Side-chain changes in a minibinder against a Rheinheimera Aha1-like protein

The site poses a problem of mixed chemistry: aromatic and aliphatic side chains lie among histidines, glutamines and charged groups, so a binder must cover nonpolar surface without leaving polar neighbours unpaired. The target is an Activator of Hsp90 ATPase homologue 1/2-like C-terminal domain-containing protein from Rheinheimera, possibly represented here by a single domain. The binder is a 76-residue miniprotein that faces it with strands and a helix. All structures and effects described here come from computational prediction and assessment of the interface, not from measurement.

Target sequence: MVDSVLVQVRHLFRQPPTQVFDHWLAEHQAGRWMFATPHGRMHHLKLELAPNHQFRVTEQLQGRTWVHTGEYHQIHKPHLLLFSCTTSGTQPGRGEPDMVQMQFQSHPLGCELVLSHQTSGQWAPFRQQLIEGWTHIFAGLMAELNDREYQPGEILN

Starting binder sequence: MREEILDEVERGDYAYRLSEVRRDHNKVYIYIFELKKGEDDWRRLLFLVGPYKDEEELEELLDEFKDNFERFVRRQ

The two are predicted to dock like this:
Amino acid sequence: MVDSVLVQVRHLFRQPPTQVFDHWLAEHQAGRWMFATPHGRMHHLKLELAPNHQFRVTEQLQGRTWVHTGEYHQIHKPHLLLFSCTTSGTQPGRGEPDMVQMQFQSHPLGCELVLSHQTSGQWAPFRQQLIEGWTHIFAGLMAELNDREYQPGEILN
Amino acid sequence: MREEILDEVERGDYAYRLSEVRRDHNKVYIYIFELKKGEDDWRRLLFLVGPYKDEEELEELLDEFKDNFERFVRRQ
């Protein structure tokens, strides 16, 4: 009997842990990759960086309002985030919220982010899609970080 | 843009719906919904994003979503 599914994804960033960590938590950017909906709009992002702080991201899609909520359980800058999250339309998901752990590990080439996502066992058929979703999110985060680091004039100096 | 229902299956007291809600910039956006019979308000259970490079890959991806959806429903 499988009550939960654990998904683990690793992604290498050129930037050090502190920079990746801070960028993930940037209030104005949190909805661009975490909830990956191109026509959703982030209206009320409230991020509090101490343990047990709740976050709420509001998204409009297909004429409906979707609310993503969660709670930061552990914030140990720059190496560890542990948070819970639930995505809901008219009601939060059934059962317990998902748990996500992010470990930002120093790496000779920058930072290796190790993400562990525990969700309901009912999603076992979608395990591969969950992995691909996180990989896609991190590719977006990586592209944004590389854009901010790479400026033509800066390199030539 | 409009929801396109890819599959809908009943199991027990519930109906489950797999819907494509958007295609944009070589990504397809998929929701799984649940409705308890006798009620009129669908609940969103899961949101998925699938990148693809061309129509052939998209068709394969949608078939995979449908197969996985059917397996999910059978486990309910």

Every change is made in the binder, and each variant is built on and compared with the running best, initially the starting design.

1. The change p.Tyr31Phe removes the hydroxyl from a strand residue that packs against target Leu61. The variant's affinity is estimated to be close to that of the running best, which is retained. Phe31 holds no steady contact and the pose shifts: binder Val49 reaches target Glu132, while binder Lys27 loses its hydrogen bond to target His136. These rearrangements may offset each other.

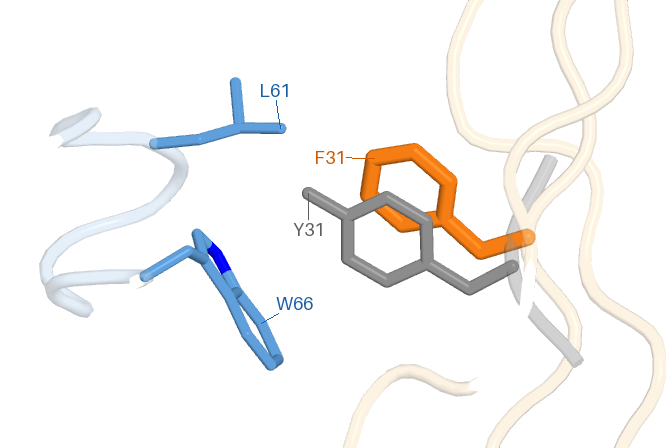
The change p.Tyr31Phe beside target Leu61 and Trp66, with the old side chain gray, the new one orange and target residues blue. The close-ups each come from a single predicted structure, whose polar contacts are dashed; the text goes by what most predictions agree on, which may be fewer bonds.

2. The change p.Phe72Tyr adds a hydroxyl to a helix residue lying against target Gln122 and Trp123. The predicted outcome is a large loss of binding, and the variant is dropped. No reliable pose emerges. A plausible reason is that this aromatic contact offers the hydroxyl neither room nor a hydrogen-bond partner.

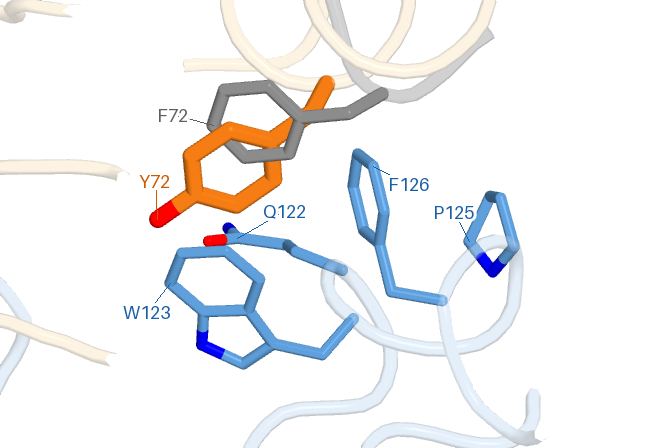
The change p.Phe72Tyr with target Gln122, Trp123, Pro125 and Phe126.

3. In p.Phe69Glu, an acid replaces a helix residue that only grazes target Phe126. The change greatly weakens predicted binding and is discarded. The complex cannot be modelled with confidence. So faint a contact hardly explains the loss; Phe69 may instead support the binder's own nonpolar packing, where a charge would be costly.

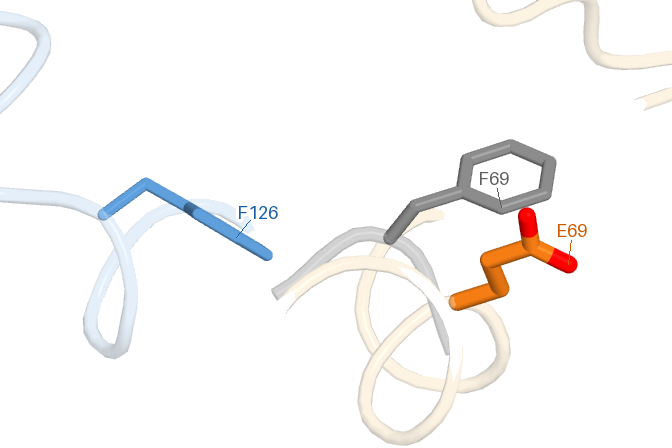
The change p.Phe69Glu near target Phe126.

4. This variant combines p.Asp24Asn, p.Val49Ala and p.Gln76Asn. Loop residue Asp24 brushes target Pro38, strand residue Val49 brushes target Ala36 and His136, and terminal Gln76 brushes target Arg94 and Gln122. Computed affinity stands far below that of the running best, and none is kept. The pose is uncertain, and these light contacts do not reveal which change is responsible.

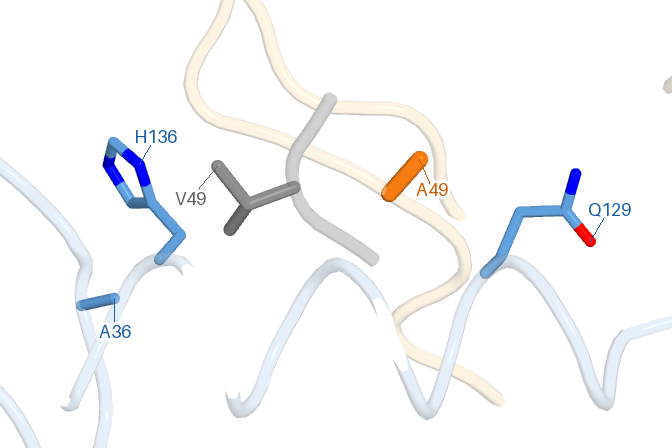
The change p.Val49Ala, laid onto the earlier design's pose, with target Ala36, Gln129 and His136.

5. The changes p.Arg43Glu, p.Phe47Ala and p.Arg75Asn come together. On one strand, Arg43 hydrogen-bonds to target Gln91 and Phe47 rests on target Ala36 and Thr37; helix residue Arg75 bonds to the backbone of target Gly121. Modelled binding gets worse, and the running best stays. No dependable pose results. Lost packing or lost hydrogen bonds could contribute, but their effects cannot be separated.

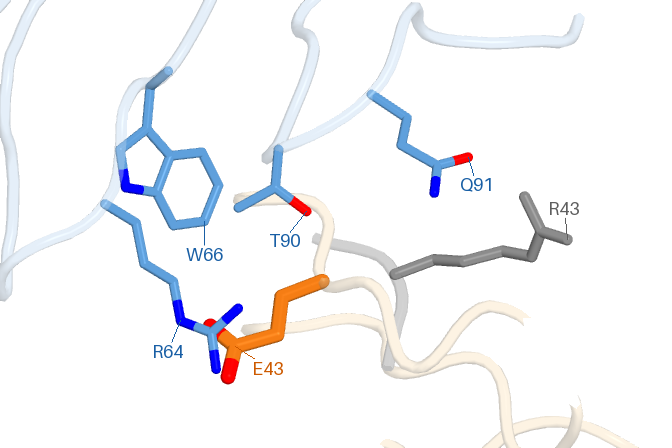
The change p.Arg43Glu with target Arg64, Trp66, Thr90 and Gln91.

6. This variant carries p.Asp24Ser, p.Arg44Tyr, p.Asn68Leu and p.Arg71Asn. Asp24 and helix residue Arg71 lightly touch target Pro38 and Pro125, respectively. Strand residue Arg44 lies on target Trp66, and helix residue Asn68 contacts target Phe126 and bonds to the Pro125 backbone. Affinity is estimated to be about that of the running best, so nothing is adopted. Tyr44 spreads over target Trp66, His68 and Thr87, Leu68 keeps only the Phe126 contact, and Ser24 and Asn71 make no stable contact. Added packing may compensate for the backbone hydrogen bonds lost at binder positions 68 and 75.

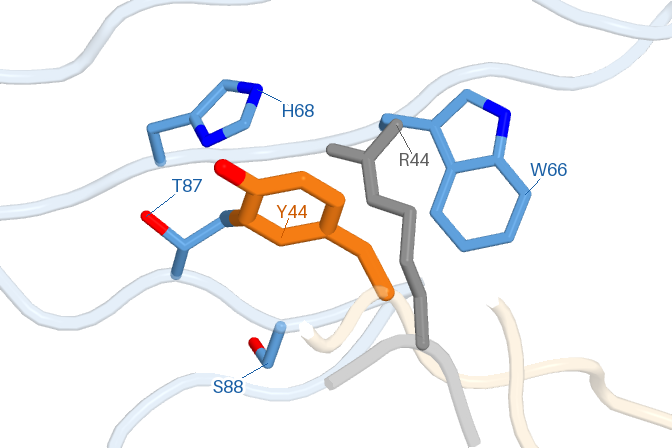
The change p.Arg44Tyr with target Trp66, His68, Thr87 and Ser88.

7. Here p.Lys27Gln, p.Arg44Tyr, p.Leu46Phe and p.Glu64Phe are combined. In the strands, Lys27 bonds to target His136, Arg44 meets target Trp66, and Leu46 packs against target Trp123 and Phe126; helix residue Glu64 grazes target Gln129. The computed outcome is a large loss of binding, and the set is rejected. Its placement is unresolved. Since Tyr44 is accommodated in variant 6, suspicion falls on the others, perhaps on crowding by Phe46.

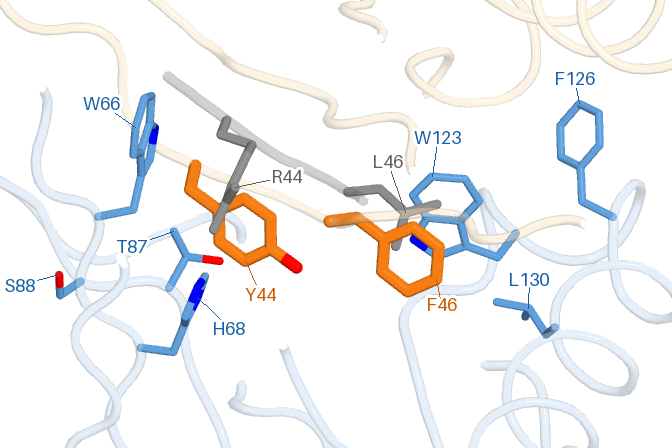
The changes p.Arg44Tyr and p.Leu46Phe with target residues including Trp66, His68, Trp123 and Phe126.

8. The changes are p.Asp41Glu, p.Pro51Gly and p.Arg71Glu. Loop residue Asp41 hydrogen-bonds to target Thr90, strand residue Pro51 has no steady partner, and Arg71 skims target Pro125. The combination improves predicted binding and becomes the running best. Glu71 packs on Pro125, Glu41 trades Thr90 for a light touch on target Arg64, and Gly51 grazes target Glu132 and His136. Binder Met1 reaches target Leu61, although binder Lys27 and Arg75 lose hydrogen bonds. Greater backbone freedom or altered charge may help, but no change is isolated.

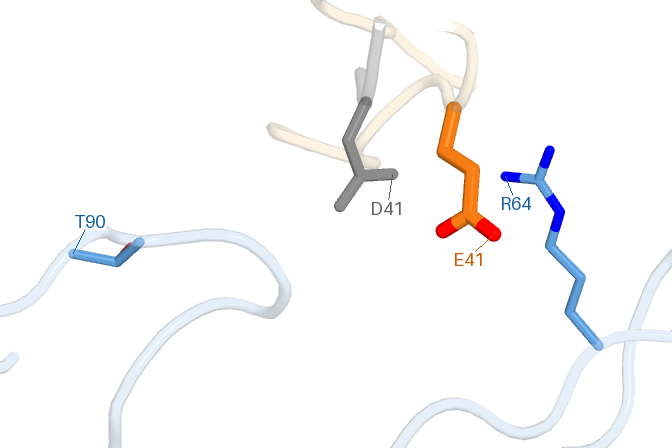
The change p.Asp41Glu with target Arg64 and Thr90.

9. This variant joins p.Gly50Ala, p.Glu64Leu, p.Phe65Tyr and p.Asn68Gln. Strand residue Gly50 brushes target Glu132 and His136. On the helix, Phe65 packs against target Gln129, Glu64 and Asn68 hydrogen-bond to it, and Asn68 also engages target Pro125 and Phe126. Predicted affinity stands far below that of the running best, which is unchanged. Tyr65 still meets Gln129, but Ala50 and Leu64 lack steady contacts, and Gln68 keeps only the Pro125 backbone bond and Phe126 packing. Stripping Gln129 of its polar partners may contribute.

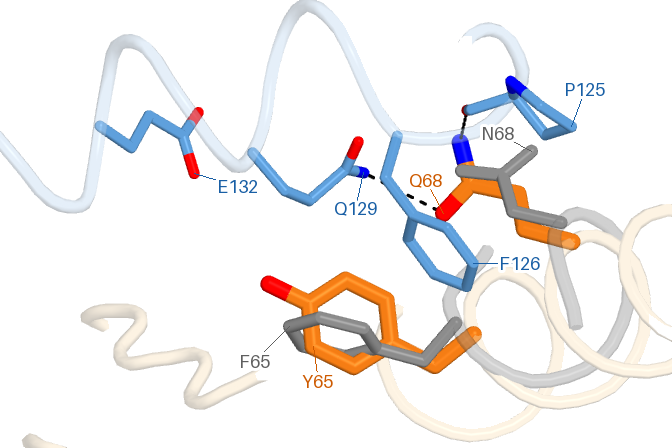
The changes p.Asn68Gln and p.Phe65Tyr with target Pro125, Phe126, Gln129 and Glu132.

10. Made alone, p.Val49Ala trims a side chain that now packs on target His136. Predicted binding gets worse, and valine stays. Ala49 only skims target Gln129 and Gly133, and binder Arg22 loses its packing on target His39. A methyl group is probably too small to cover this helix surface, which may also account for part of the loss in variant 4.

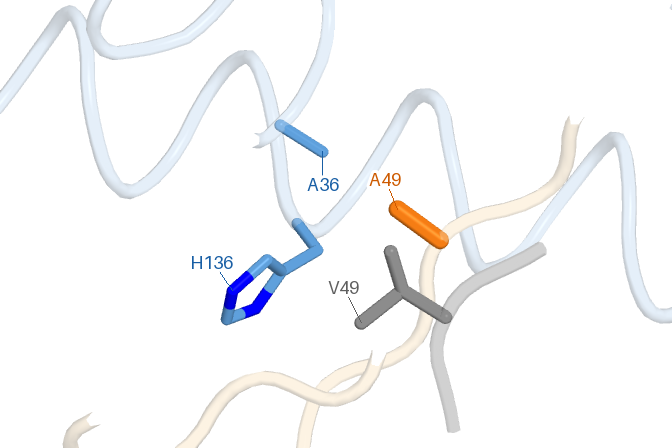
The change p.Val49Ala with target Ala36 and His136.

11. The change p.Arg43Glu, now on its own, reverses a charge. Arg43 bonds to the backbone of target Gly89 and packs on Gly89 and Gln91, close to the like charge of target Arg94. Affinity is estimated to be higher than that of the running best, and the change is carried forward. Glu43 forms a salt bridge with Arg94 and bonds to the backbone of target Thr90. Turning repulsion into attraction is the likely cause, which suggests that variant 5 suffers from its other changes.

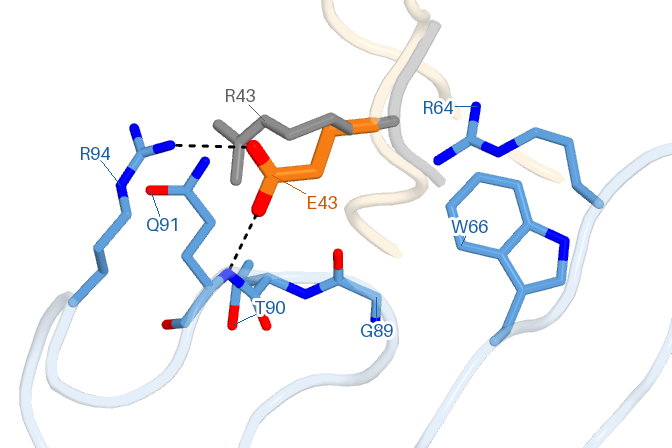
The change p.Arg43Glu with target residues including Gly89, Thr90, Gln91 and Arg94.

12. This variant contains p.Lys27Glu, p.Gly50Ala, p.Phe65Tyr and p.Glu71Asp. Lys27, Phe65 and Glu71 pack against target His136, Gln129 and Pro125, respectively, while Gly50 has no stable contact. The predicted outcome is a gain in binding, and all are kept. Glu27 adds a hydrogen bond to His136, Tyr65 adds packing on target Phe126, Ala50 grazes His136, and Asp71 remains on Pro125. The new bond and broader packing may share the credit. Ala50 and Tyr65 also occur in variant 9, pointing to Leu64 or Gln68 as the liability there.

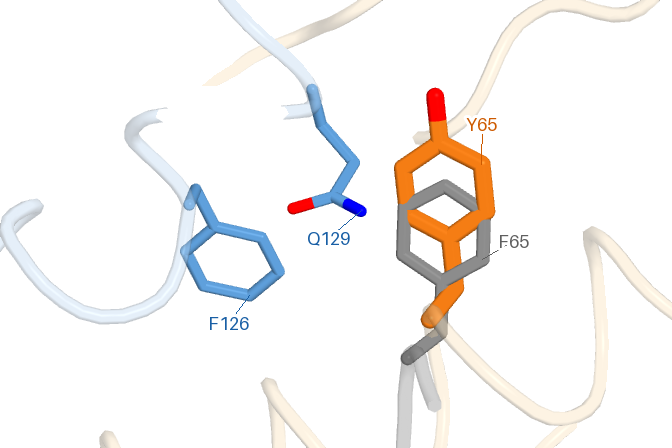
The change p.Phe65Tyr with target Phe126 and Gln129.

13. The changes are p.Leu48Phe, p.Glu64Gly and p.Asp71Ala. Strand residue Leu48 lies on target Phe126, Gln129 and Leu130, Glu64 sits near the like-charged target Glu132, and Asp71 rests on target Pro125. The set has no appreciable effect on computed binding and is not retained. Phe48 and Ala71 keep their predecessors' partners, and Gly64 skims Gln129. Relieved repulsion and a restored bond from binder Arg75 to the target Gly121 backbone may balance packing lost at binder Glu27, Tyr29 and Leu46.

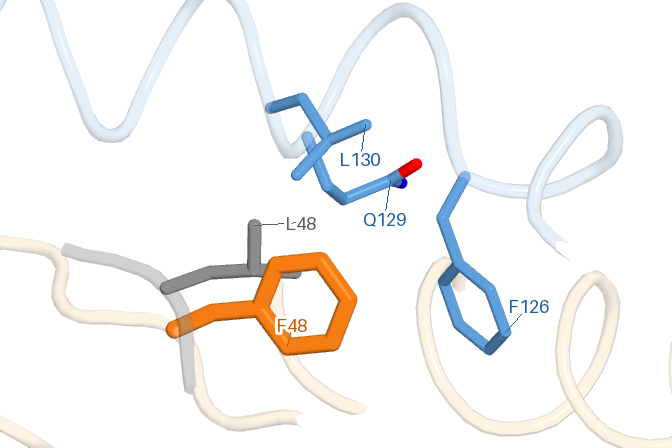
The change p.Leu48Phe with target Phe126, Gln129 and Leu130.

14. Here p.Tyr29Arg accompanies p.Glu41Asp, p.Leu61Phe and p.Asp71Ser. Strand residue Tyr29 covers target Ala36, Thr37 and Pro38, and Glu41 has no steady partner. On the binder helix, Leu61 grazes target Glu132 and Asp71 meets target Pro125. Predicted affinity stands level with that of the running best, which remains in place. Arg29 forms a salt bridge with target Glu59 and bonds to the backbone of target Phe35, apparently exchanging packing for polar contacts of similar worth. Ser71 stays on Pro125, while Asp41 and Phe61 make little or no contact.

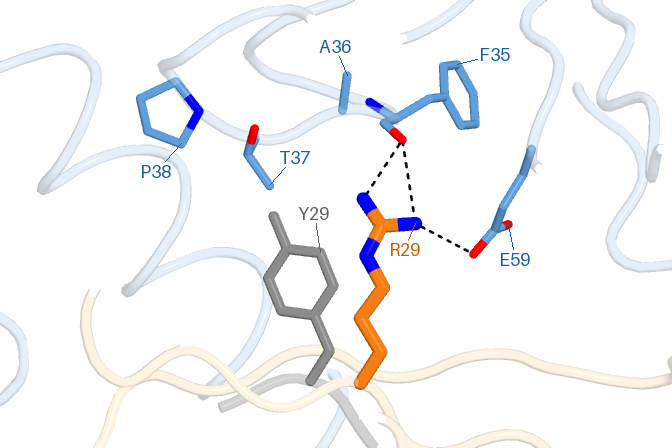
The change p.Tyr29Arg with target Phe35, Ala36, Thr37, Pro38 and Glu59.

15. The pair p.Glu27Thr and p.Phe47Ala shortens a residue hydrogen-bonded to target His136 and another that packs on target Phe35 and Ala36. Modelled binding gets much worse, and both are discarded. No credible pose is found. Threonine may not reach His136, and alanine, also present in variant 5, may support the binder strand poorly.

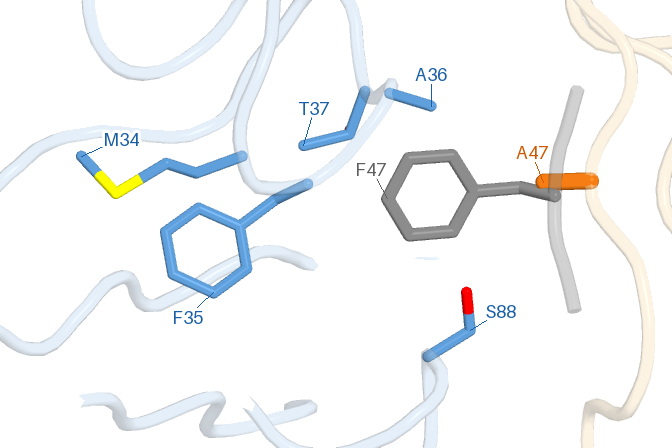
The change p.Phe47Ala, laid onto the earlier design's pose, with target residues including Phe35, Ala36 and Thr37.

16. The change p.Leu45Thr puts a smaller, polar side chain at a strand position that packs against target Trp123. Affinity is estimated to be far lower than that of the running best, so leucine stays. The binder has no well-defined placement. The indole probably needs the reach and nonpolar surface that leucine supplies.

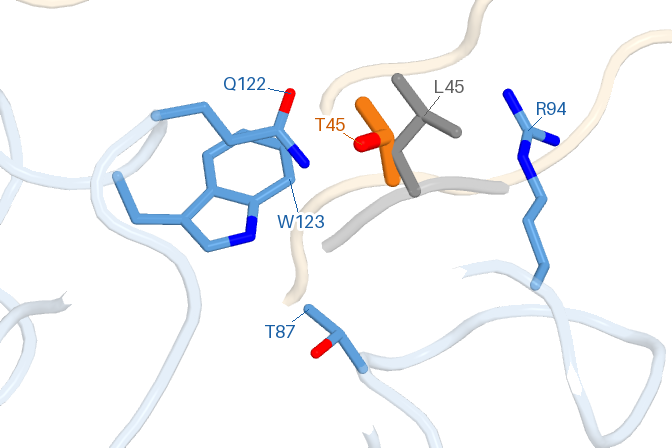
The change p.Leu45Thr, laid onto the earlier design's pose, with target Thr87, Arg94, Gln122 and Trp123.

17. This variant pairs p.Val49Tyr with p.Asn68Gln. Val49 sits against target Gly133, His136 and Ile137; Asn68 packs on target Pro125 and Phe126 and bonds to Gln129 and the Pro125 backbone. The predicted outcome is a large loss of binding, and neither is kept. Tyr49 lies on target Thr37 and His136, leaving Gly133 and Ile137, and Gln68 loses the backbone bond. The ring may be too bulky for valine's niche, although Gln68, shared with variant 9, is also suspect.

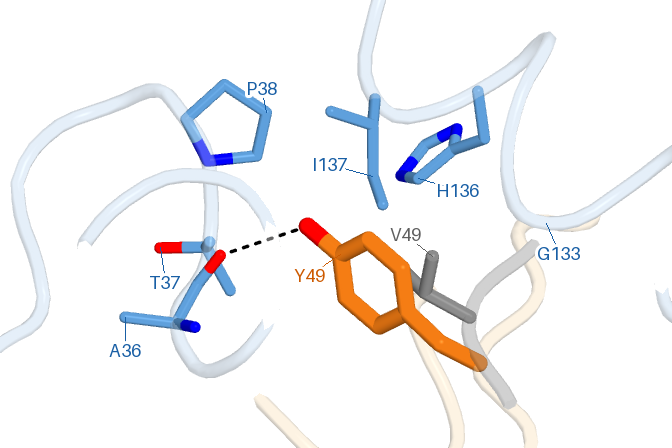
The change p.Val49Tyr with target residues including Thr37, Gly133, His136 and Ile137.

18. The changes are p.Arg17Leu, p.Phe33Tyr, p.Leu46Glu and p.Asp71Gln. In the strands, Arg17 has no lasting contact, Phe33 packs on target Trp66, and Leu46 on target Trp123 and Phe126; Asp71 touches target Pro125. The combination sharply weakens predicted binding and is rejected. No trustworthy pose is obtained. Burying a carboxylate against aromatic rings at position 46 is the likeliest cost, though it is not tested alone.

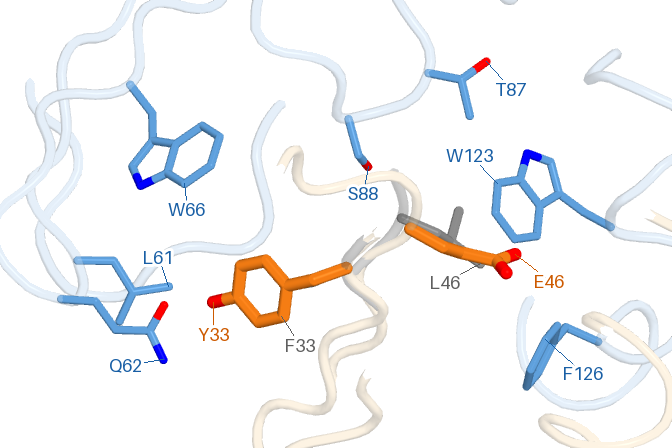
The changes p.Leu46Glu and p.Phe33Tyr, laid onto the earlier design's pose, with target residues including Trp66, Trp123 and Phe126.

19. The changes p.Val21Ile and p.Phe47Thr both fall in strands. Val21 has no steady partner, and Phe47 packs on target Phe35 and Ala36. Computed affinity stands above that of the running best, and both are adopted. Ile21 grazes target Leu61 and Gln62, and Thr47 only brushes Phe35 and Ala36, so the contacts do not explain the gain. The ring at position 47 appears dispensable; β-branched threonine may favor the strand where alanine does not.

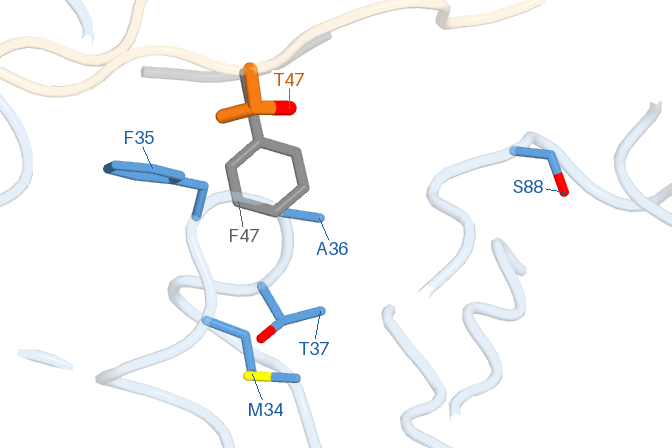
The change p.Phe47Thr with target residues including Phe35, Ala36 and Thr37.

Variant 19 is the best design overall, with a confidently modelled interface and predicted binding far better than the start's. It carries p.Val21Ile, p.Lys27Glu, p.Asp41Glu, p.Arg43Glu, p.Phe47Thr, p.Gly50Ala, p.Pro51Gly, p.Phe65Tyr and p.Arg71Asp.

Final binder sequence: MREEILDEVERGDYAYRLSEIRRDHNEVYIYIFELKKGEDEWERLLTLVAGYKDEEELEELLDEYKDNFEDFVRRQ

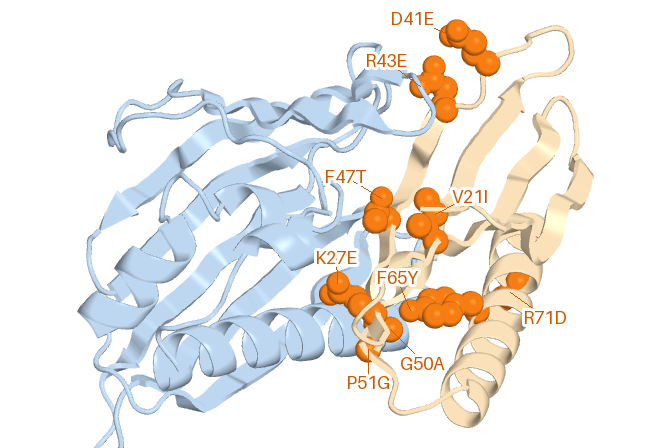
The final complex, with the target pale blue, the binder pale orange and side chains that differ from the start shown as orange spheres.

The predictions favor nonpolar cover for target Trp123, Phe126 and Leu130, supplied by binder Ile32, Leu45, Leu46, Leu48 and Phe72. Added polarity is disfavored at positions 45 and 72, at nearby Phe69, and probably at 46. Against target Gly133, His136 and Ile137, they favor a compact branched residue, Val49, over alanine and probably tyrosine. Binder Tyr31 and Phe33 cover target Leu61 and Trp66.

Around this core, the predictions favor matched polar groups. Binder position 43 prefers an acid to arginine near target Arg94, although in the final model Glu43 bonds to target Gln91 instead. With less certainty, they favor binder Glu27 for target His136, Tyr65 for target Phe126 and Gln129, and Asn68 for target Gln129 and the Pro125 backbone. Binder positions 29, 44, 48 and 71 appear more permissive, and 47 accepts threonine. Alanine at 47 and glutamine at 68 occur only in variants predicted to bind worse and are best avoided, though neither is tested alone.